User: How can a nanobody grip a helical surface that mixes positive and negative charges with polar amides and hydrophobic side chains? The site is on tag-77, a FYVE, RhoGEF and PH domain-containing protein from Caenorhabditis elegans.

Target: KLHYAAVEFLKVQNNYVQYLKEMAVLYPEYMERFGKRVGRDLLASHNGHENVVLQIKKIMVQILPIHEMLLKEIDKVCSNWDSRYPNMSKTIGTFADFLKCCQPFLDNKADFLNKLLQLRNEDKEFDEATYMFETEVFKRGKKGAVIQQLDQVHQNFMRYKLLMLRYSEYLIDDCDEKEKAQEAIQKLENVTQAVNQK

Starting nanobody: DVQLVESGGGLVQPGGSLRLSCVASGFTFSSYAMGWVRQAPGKGLEWVSDIHAGGDTYYADSVEGRFAISRDNAKNTLYLQMNRLKPEDTAVYYCAIGWYPFDDTFDYAGQGTQVTVSS

Structure prediction before any mutation:
């Protein structure tokens, strides 16, 4: 059960890194390819401002490397796993403060949502291309519209504390790892409160 | 400890209504997305609906227009109003923390409440 809880961190983190790549890389690339086929620049500036897809990309590209590093460290913990000496808490605790990297996205999420909805309503080829991206990419076992996916940045940030609580439940009482797990949980709680105040 | 306790299930005829409740404890309820998933006999889990911390709601195609999810953060309670029920809605309904459509997973779930739609 303890090893299963540790592997859950790896699964969640791997899926989140893939989500970040889909929004930062695959979506803009898809819009470029679709645009070339229909003779339009679907990522052109809109109303005198940079296209919202590119604005999202810029922020996601800043978030992605931090999460790729965390993924590598979680993978190391799982690959070298010994249930006699569990050690996930240090990795999560070390990265807790860096998880605030989502703040710029969260500060702009409502604006991104409104701009995306407006552009989809005003530009039928943009809307069609986005719908096709959702159908072709998310069909690979992921569901939901791009609009719904914007909320996943906040929701994934909230998951780390829950994952740590579950992991801690399986640890033996009065061990060093459980003490470190509680410290990591407290760090995550503090970061969560700071982020949610905005 | 995290606890989610569902209630409000029962037997109803097609076209009827039920209101499910889920009382939560052991975590800061208002900060988390909450959802409903269901499991029909002999089938896997199916996402039904979720409501995000900011209040946005989302529904599976099979229930949109018939079901309404809501929350009362002061009471730590999640609700699902189910209207115009059909036999295919028969399932055990689970309250969940963090069911995510892109991930098809949840972080915690309750013990479930049975909904049976039969004439």
């Amino acid at each position: 059960k303890l090893h299963y809880a540790a592997v859950e961190f790896l699964k969640v983190q791997n899926n989140y890194v893939q989500y970040l790549k889909e929004m930062a890389v695959l979506y803009p690339e898809y819009m470029e390819r679709f645009g070339k086929r229909v003779g339009r620049d679907l990522l052109a500036s809109h109303n005198g401002h940079e296209n919202v897809v590119l604005q999202i990309k810029k922020i996601m590209v800043q978030i992605l490397p931090i999460h790729e590093m965390l993924l590598k460290e979680i993978d190391k913990v799982c690959s070298n796993w010994d249930s006699r000496y569990p050690n996930m808490s240090k990795t999560i605790g070390t990265f807790a403060d860096f998880l605030k990297c989502c703040q710029p996205f969260l500060d702009n999420k409502a604006d991104f949502l409104n701009k995306l909805l407006q552009l989809r309503n005003e530009d039928k080829e943009f809307d069609e291309a986005t719908y096709m991206f959702e159908t072709e990419v998310f069909k690979r076992g992921k569901k939901g519209a791009v609009i719904q996916q914007l909320d996943q940045v906040h929701q994934n940030f909230m998951r780390y504390k829950l994952l740590m609580l579950r992991y801690s439940e399986y640890l033996i009482d009065d061990c060093d790892e459980k003490e470190k797990a509680q410290e990591a949980i407290q760090k995550l709680e503090n970061v969560t409160q700071a982020v949610n105040q905005k | 400890d995290v606890q989610l306790v569902e209630s409000g299930g029962g037997l109803v005829q097609p076209g009827g209504s039920l209101r499910l409740s889920c009382v939560a404890s052991g975590f800061t309820f208002s900060s988390y997305a909450m959802g409903w998933v269901r499991q029909a006999p002999g089938k896997g889990l199916e996402w039904v609906s979720d409501i995000h911390a900011g209040g946005d709601t989302y529904y599976a195609d099979s229930v949109e227009g018939r079901f309404a999810i809501s929350r009362d953060n002061a009471k730590n309670t999640l609700y699902l109003q189910m209207n115009r029920l059909k036999p295919e809605d028969t399932a055990v309904y689970y309250c969940a923390i963090g069911w995510y459509p892109f991930d098809d997973t949840f972080d915690y779930a309750g013990q479930g409440t049975q909904v049976t739609v039969s004439s």

Expert: It has to cover hydrophobic surface while supplying partners for the polar groups it takes out of water. All structures and outcomes here come from computation, not experiment. Numbering is sequential along each chain, without an antibody scheme. Each candidate is built on and compared with the incumbent, the best design so far.

User: Binder His52, in the CDR2 loop, hydrogen-bonds to target Asp151, and Pro101, in CDR3, rests against target Lys143. How would binding shift with serine in place of His52 and glutamine in place of Pro101?

Expert: It would probably not shift, so the incumbent stays. The binder repositions, with Ser52 only grazing Asp151 and Gln101 hydrogen-bonding to the backbone of target Lys142. Gains and losses may cancel.

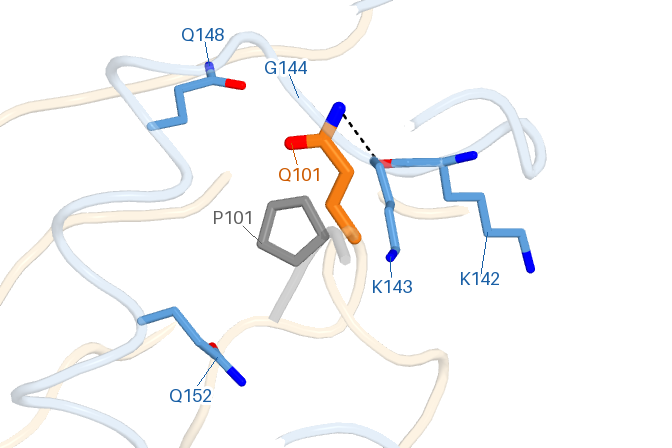
Glutamine (orange) in place of Pro101 (gray), with target residues including Lys142 and Lys143 in blue. Dashes in these pictures mark polar contacts in a single prediction; some don't hold up in repeat predictions, and the text doesn't count them.

User: Binder Ala53 grazes target Gln155, while Tyr108, at the end of CDR3, lies against target Leu162 and Arg166. Does a candidate with asparagine in place of Ala53 and leucine in place of Tyr108 outperform the incumbent?

Expert: No, it is predicted to underperform, and no reliable binding geometry emerges. Losing the aromatic ring may cost packing, but either substitution could be responsible.

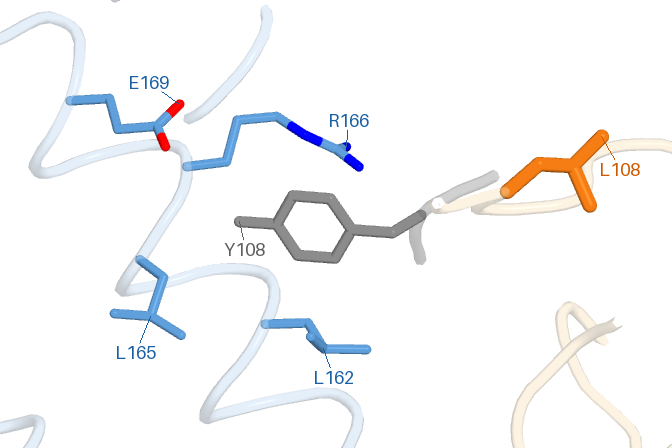
Leucine in place of Tyr108, with target Leu162 and Arg166.

User: Should phenylalanine in place of Ala53, near target Gln155, together with lysine in place of Pro101, which touches target Lys143, count as a gain in binding?

Expert: No, the pair is predicted to lose binding. Its placement is uncertain, so contacts cannot explain why, though a lysine beside target lysines might be repelled.

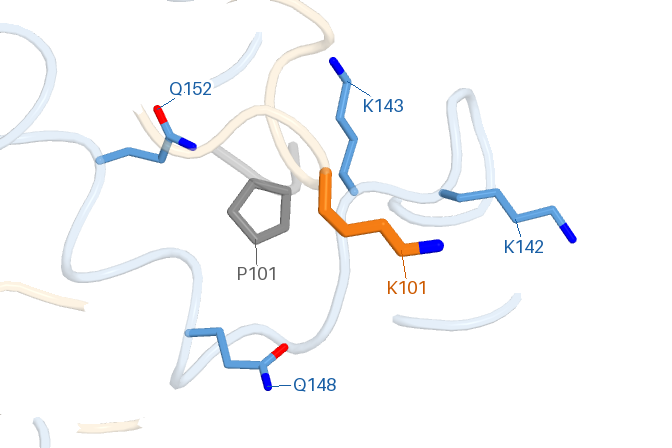
Lysine in place of Pro101, with target Lys142 and Lys143.

User: Binder Phe102 sits against target Tyr19, Gln149 and Gln152. What is your verdict on tryptophan in place of Phe102, plus tyrosine in place of the scarcely engaged Ala53: help, hindrance or neither?

Expert: A predicted help, and both substitutions enter the incumbent. Tyr53 reaches target His154 and Asn196, hydrogen-bonding to the latter's backbone, while Trp102 keeps contact with Tyr19 and Gln152. Binder Asp56 also gains a salt bridge to target Lys109. The larger side chains plausibly cover more surface, but neither can take the credit alone.

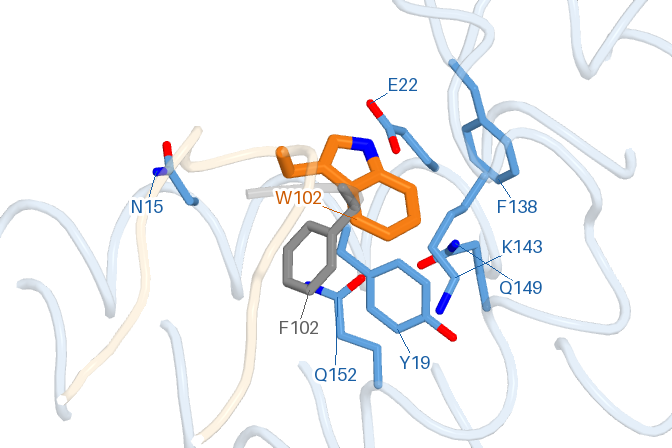
Tryptophan in place of Phe102, with target Tyr19, Gln149 and Gln152.

User: Binder Asp103, in CDR3, hydrogen-bonds to target Asn15 and forms a salt bridge with target Arg159. Judge tyrosine in place of Asp103: does binding drop?

Expert: Yes, predicted binding drops sharply, and the nanobody cannot be placed with confidence. A bulky neutral ring cannot supply that salt bridge, which is a likely cause.

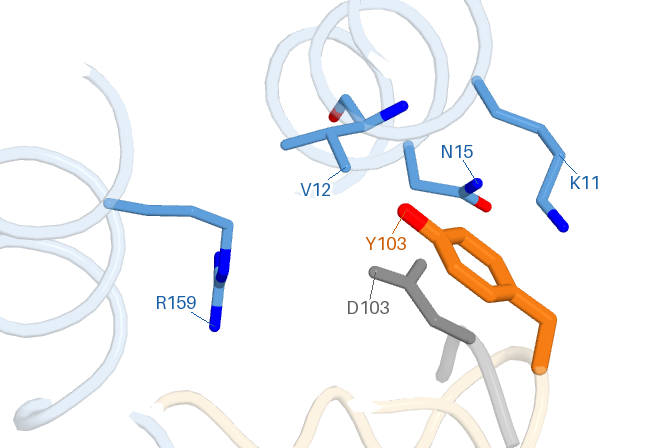
Tyrosine in place of Asp103, with target Asn15 and Arg159.

User: Binder Trp102 touches target Tyr19 and Gln152, and Tyr108 touches target Leu162. How would binding shift with phenylalanine in place of each?

Expert: It would likely weaken greatly, and there is no dependable structure to inspect. The result fits a need for the larger ring at 102, the hydroxyl at 108, or both.

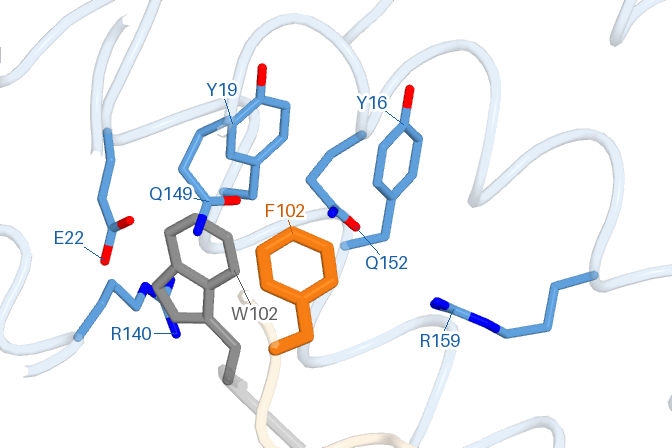
Phenylalanine in place of Trp102, with target Tyr19 and Gln152.

User: Does glutamate in place of Asp103, the binder's partner for target Asn15 and Arg159, outperform the incumbent?

Expert: Yes, it is predicted to, and it becomes the incumbent. Glu103 keeps both the hydrogen bond and the salt bridge, while binder Ser31 gains a hydrogen bond to target Asn196. The extra methylene may preserve the charge pairing while letting the binder settle more comfortably.

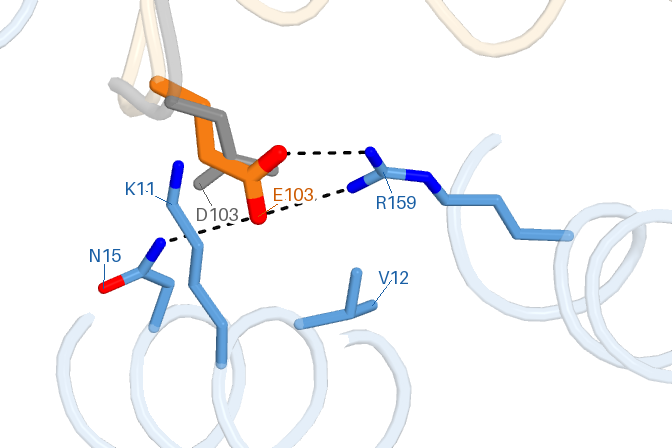
Glutamate in place of Asp103, with target Asn15 and Arg159.

User: Besides bonding to Asn196, binder Ser31, in CDR1, leans on target Met158. Should methionine in place of Ser31 be considered a gain?

Expert: No, the computed loss of binding is large, with no trustworthy bound arrangement. Methionine lacks serine's hydroxyl and may be too long for the space.

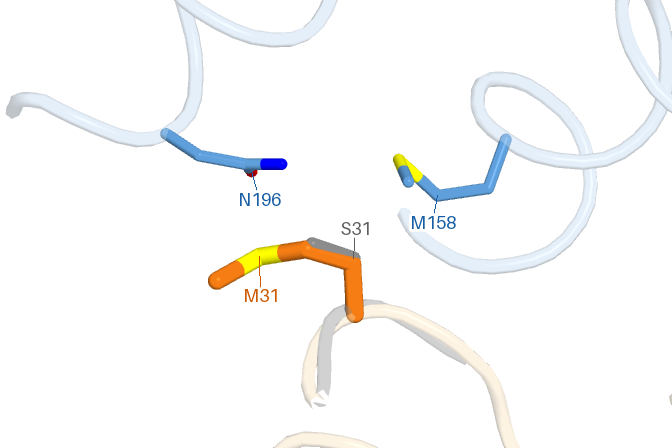
Methionine in place of Ser31, with target Met158 and Asn196.

User: And your verdict on asparagine in place of Ser31, given those same contacts with Met158 and Asn196?

Expert: Neither help nor hindrance in the predictions, so the incumbent keeps serine. Asn31 preserves both contacts, suggesting that another compact polar residue can do the job. New contacts from binder Pro101 and Trp102 to target Lys142 bring no evident benefit.

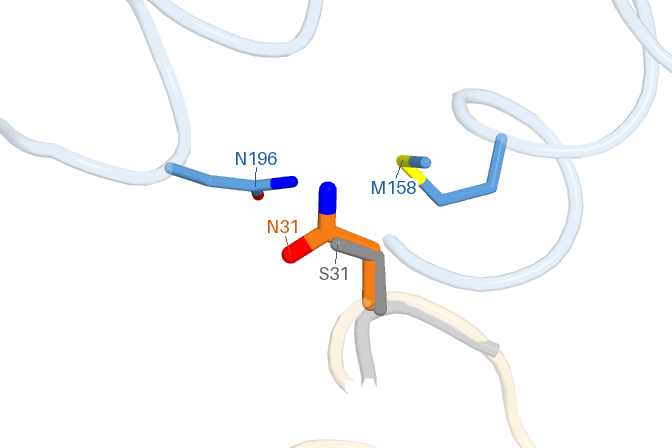
Asparagine in place of Ser31, with target Met158 and Asn196.

User: In the incumbent, Asp56 of CDR2 sits near target Asp151, another negative charge. Judge arginine in place of Asp56: does binding drop?

Expert: Yes, it is expected to drop. Arg56 meets target Leu113 and Asp151, but binder His52 loses its hydrogen bonds to target Asp151 and Gln155, and Glu103 loses its bond to target Asn15. Accommodating the long side chain seems to cost more than relieving the repulsion gains.

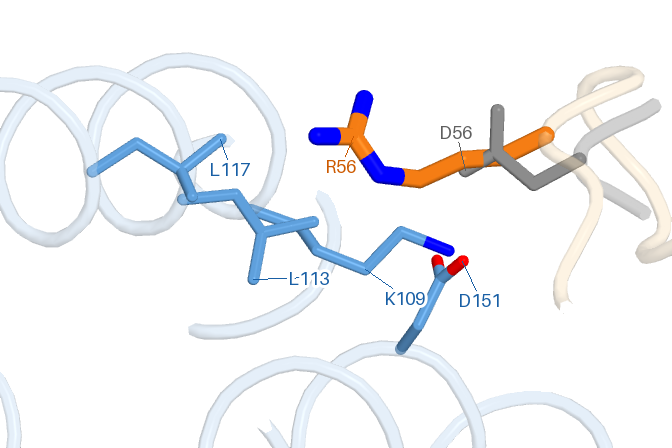
Arginine in place of Asp56, with target Lys109, Leu113 and Asp151.

User: How would binding shift with aspartate in place of Ser31, which still touches target Met158 and bonds to Asn196?

Expert: It would probably strengthen, and Asp31 joins the incumbent. It makes the same contacts as serine, so these do not explain the gain. Since the similarly sized asparagine makes no difference, the negative charge may matter, perhaps through a stronger hydrogen bond or attraction to target Lys161.

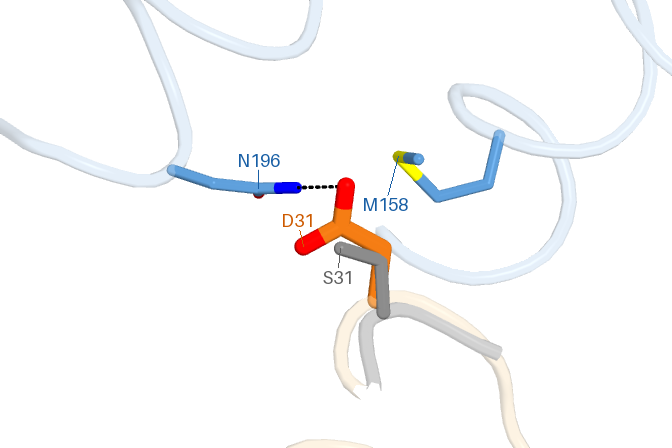
Aspartate in place of Ser31, with target Met158 and Asn196.

User: Binder Tyr53 engages target His154 and Asn196. Asp107, in CDR3, lies near the target's like-charged Glu8, forms a salt bridge with Arg159, touches Leu162 and bonds through its backbone to Arg166. Does histidine in place of Tyr53, with lysine in place of Asp107, outperform the incumbent?

Expert: No, it is predicted to underperform by a wide margin. The binder moves: Lys107 pairs with Glu8 and gives up aspartate's partners, while His53 bonds to target Asp151 and Gln155 and leaves Asn196. Reversing a charge beside target arginines is a plausible cause, though the two substitutions are not separated.

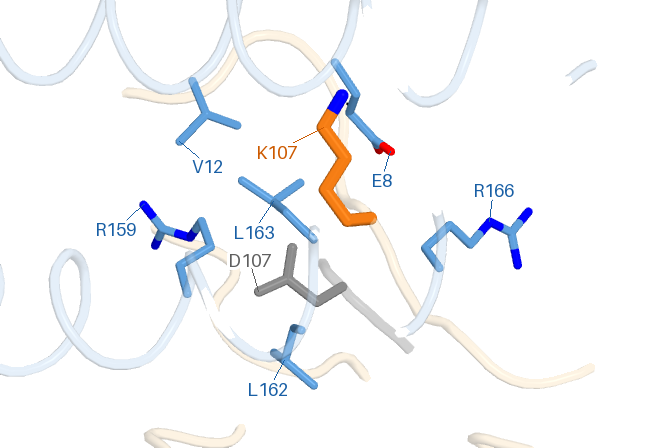
Lysine in place of Asp107, with target Glu8, Arg159 and Arg166.

User: Binder Pro101 now only brushes target Gln149. Should threonine in place of Pro101 count as a gain?

Expert: No, modelled binding falls steeply. Thr101 touches target Lys143, but the binder shifts, breaking the bond from Asp31 to target Asn196 and parting Tyr100 from target Arg159. Proline may help shape the loop. Because glutamine is tolerated in the earlier candidate with Ser52, threonine's branching next to the backbone could also be at fault.

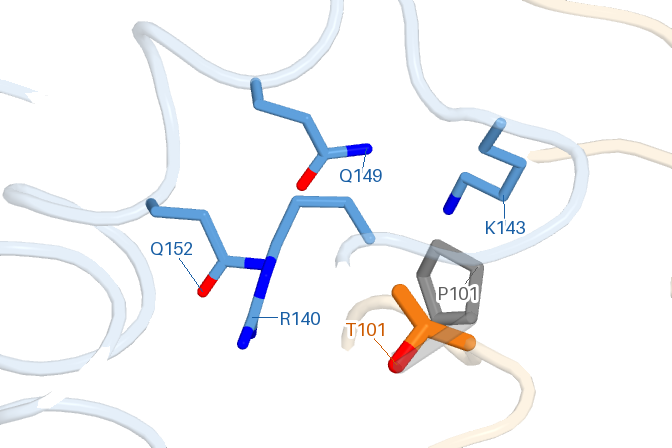
Threonine in place of Pro101, with target Lys143 and Gln149.

User: Binder Ala33, in CDR1, nestles against target Gln155. Is tyrosine in place of Ala33 a help, a hindrance or neither?

Expert: A large predicted hindrance. Tyr33 touches Gln155 and hydrogen-bonds to target Asp151, but binder His52 loses its hold on Asp151, and Asp31 comes away from target Met158. The ring appears to win its contacts by displacing its neighbours.

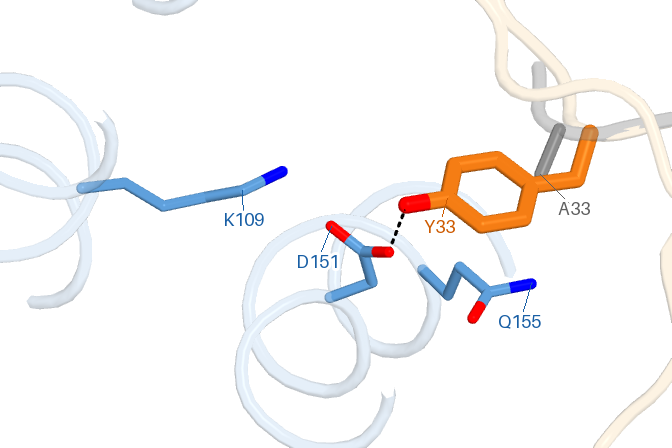
Tyrosine in place of Ala33, with target Asp151 and Gln155.

User: Which design ranks highest overall?

Expert: The one with aspartate in place of Ser31, tyrosine in place of Ala53, tryptophan in place of Phe102 and glutamate in place of Asp103. Its predicted binding is far better than the starting design's, with moderate confidence in the modelled interface.

Final sequence: DVQLVESGGGLVQPGGSLRLSCVASGFTFSDYAMGWVRQAPGKGLEWVSDIHYGGDTYYADSVEGRFAISRDNAKNTLYLQMNRLKPEDTAVYYCAIGWYPWEDTFDYAGQGTQVTVSS

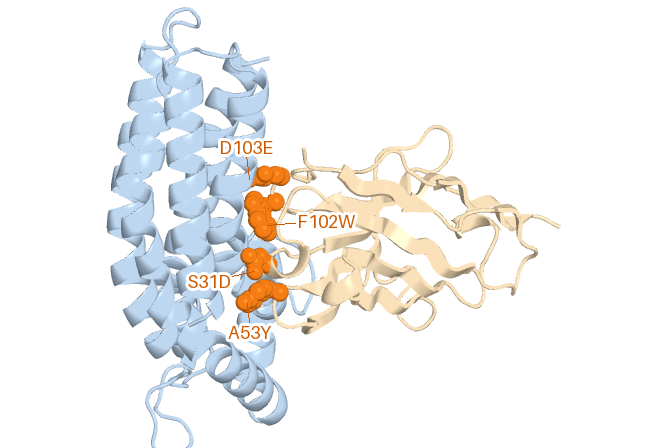
The final complex, with the target pale blue, the binder pale orange and side chains that differ from the start as orange spheres.

User: What does this target want from a binder?

Expert: The predictions favor acidic binder residues at 103 and probably 107, facing target Arg159, with glutamate preferred at 103. They also favor a compact acid at 31, beside target Met158 and Asn196. Tyr53 and Trp102, supported as a pair, lay aromatic rings against target His154 and Gln152 respectively, while binder Tyr32 and Tyr108 cover target Leu162. A small residue at 33 seems to leave His52 room to bond with target Asp151 and Gln155, and proline remains a sound choice at 101. The predictions discourage trading short polar contacts for bulk, putting positive charges at 56 or 107, and adding contacts that disrupt neighbouring hydrogen bonds.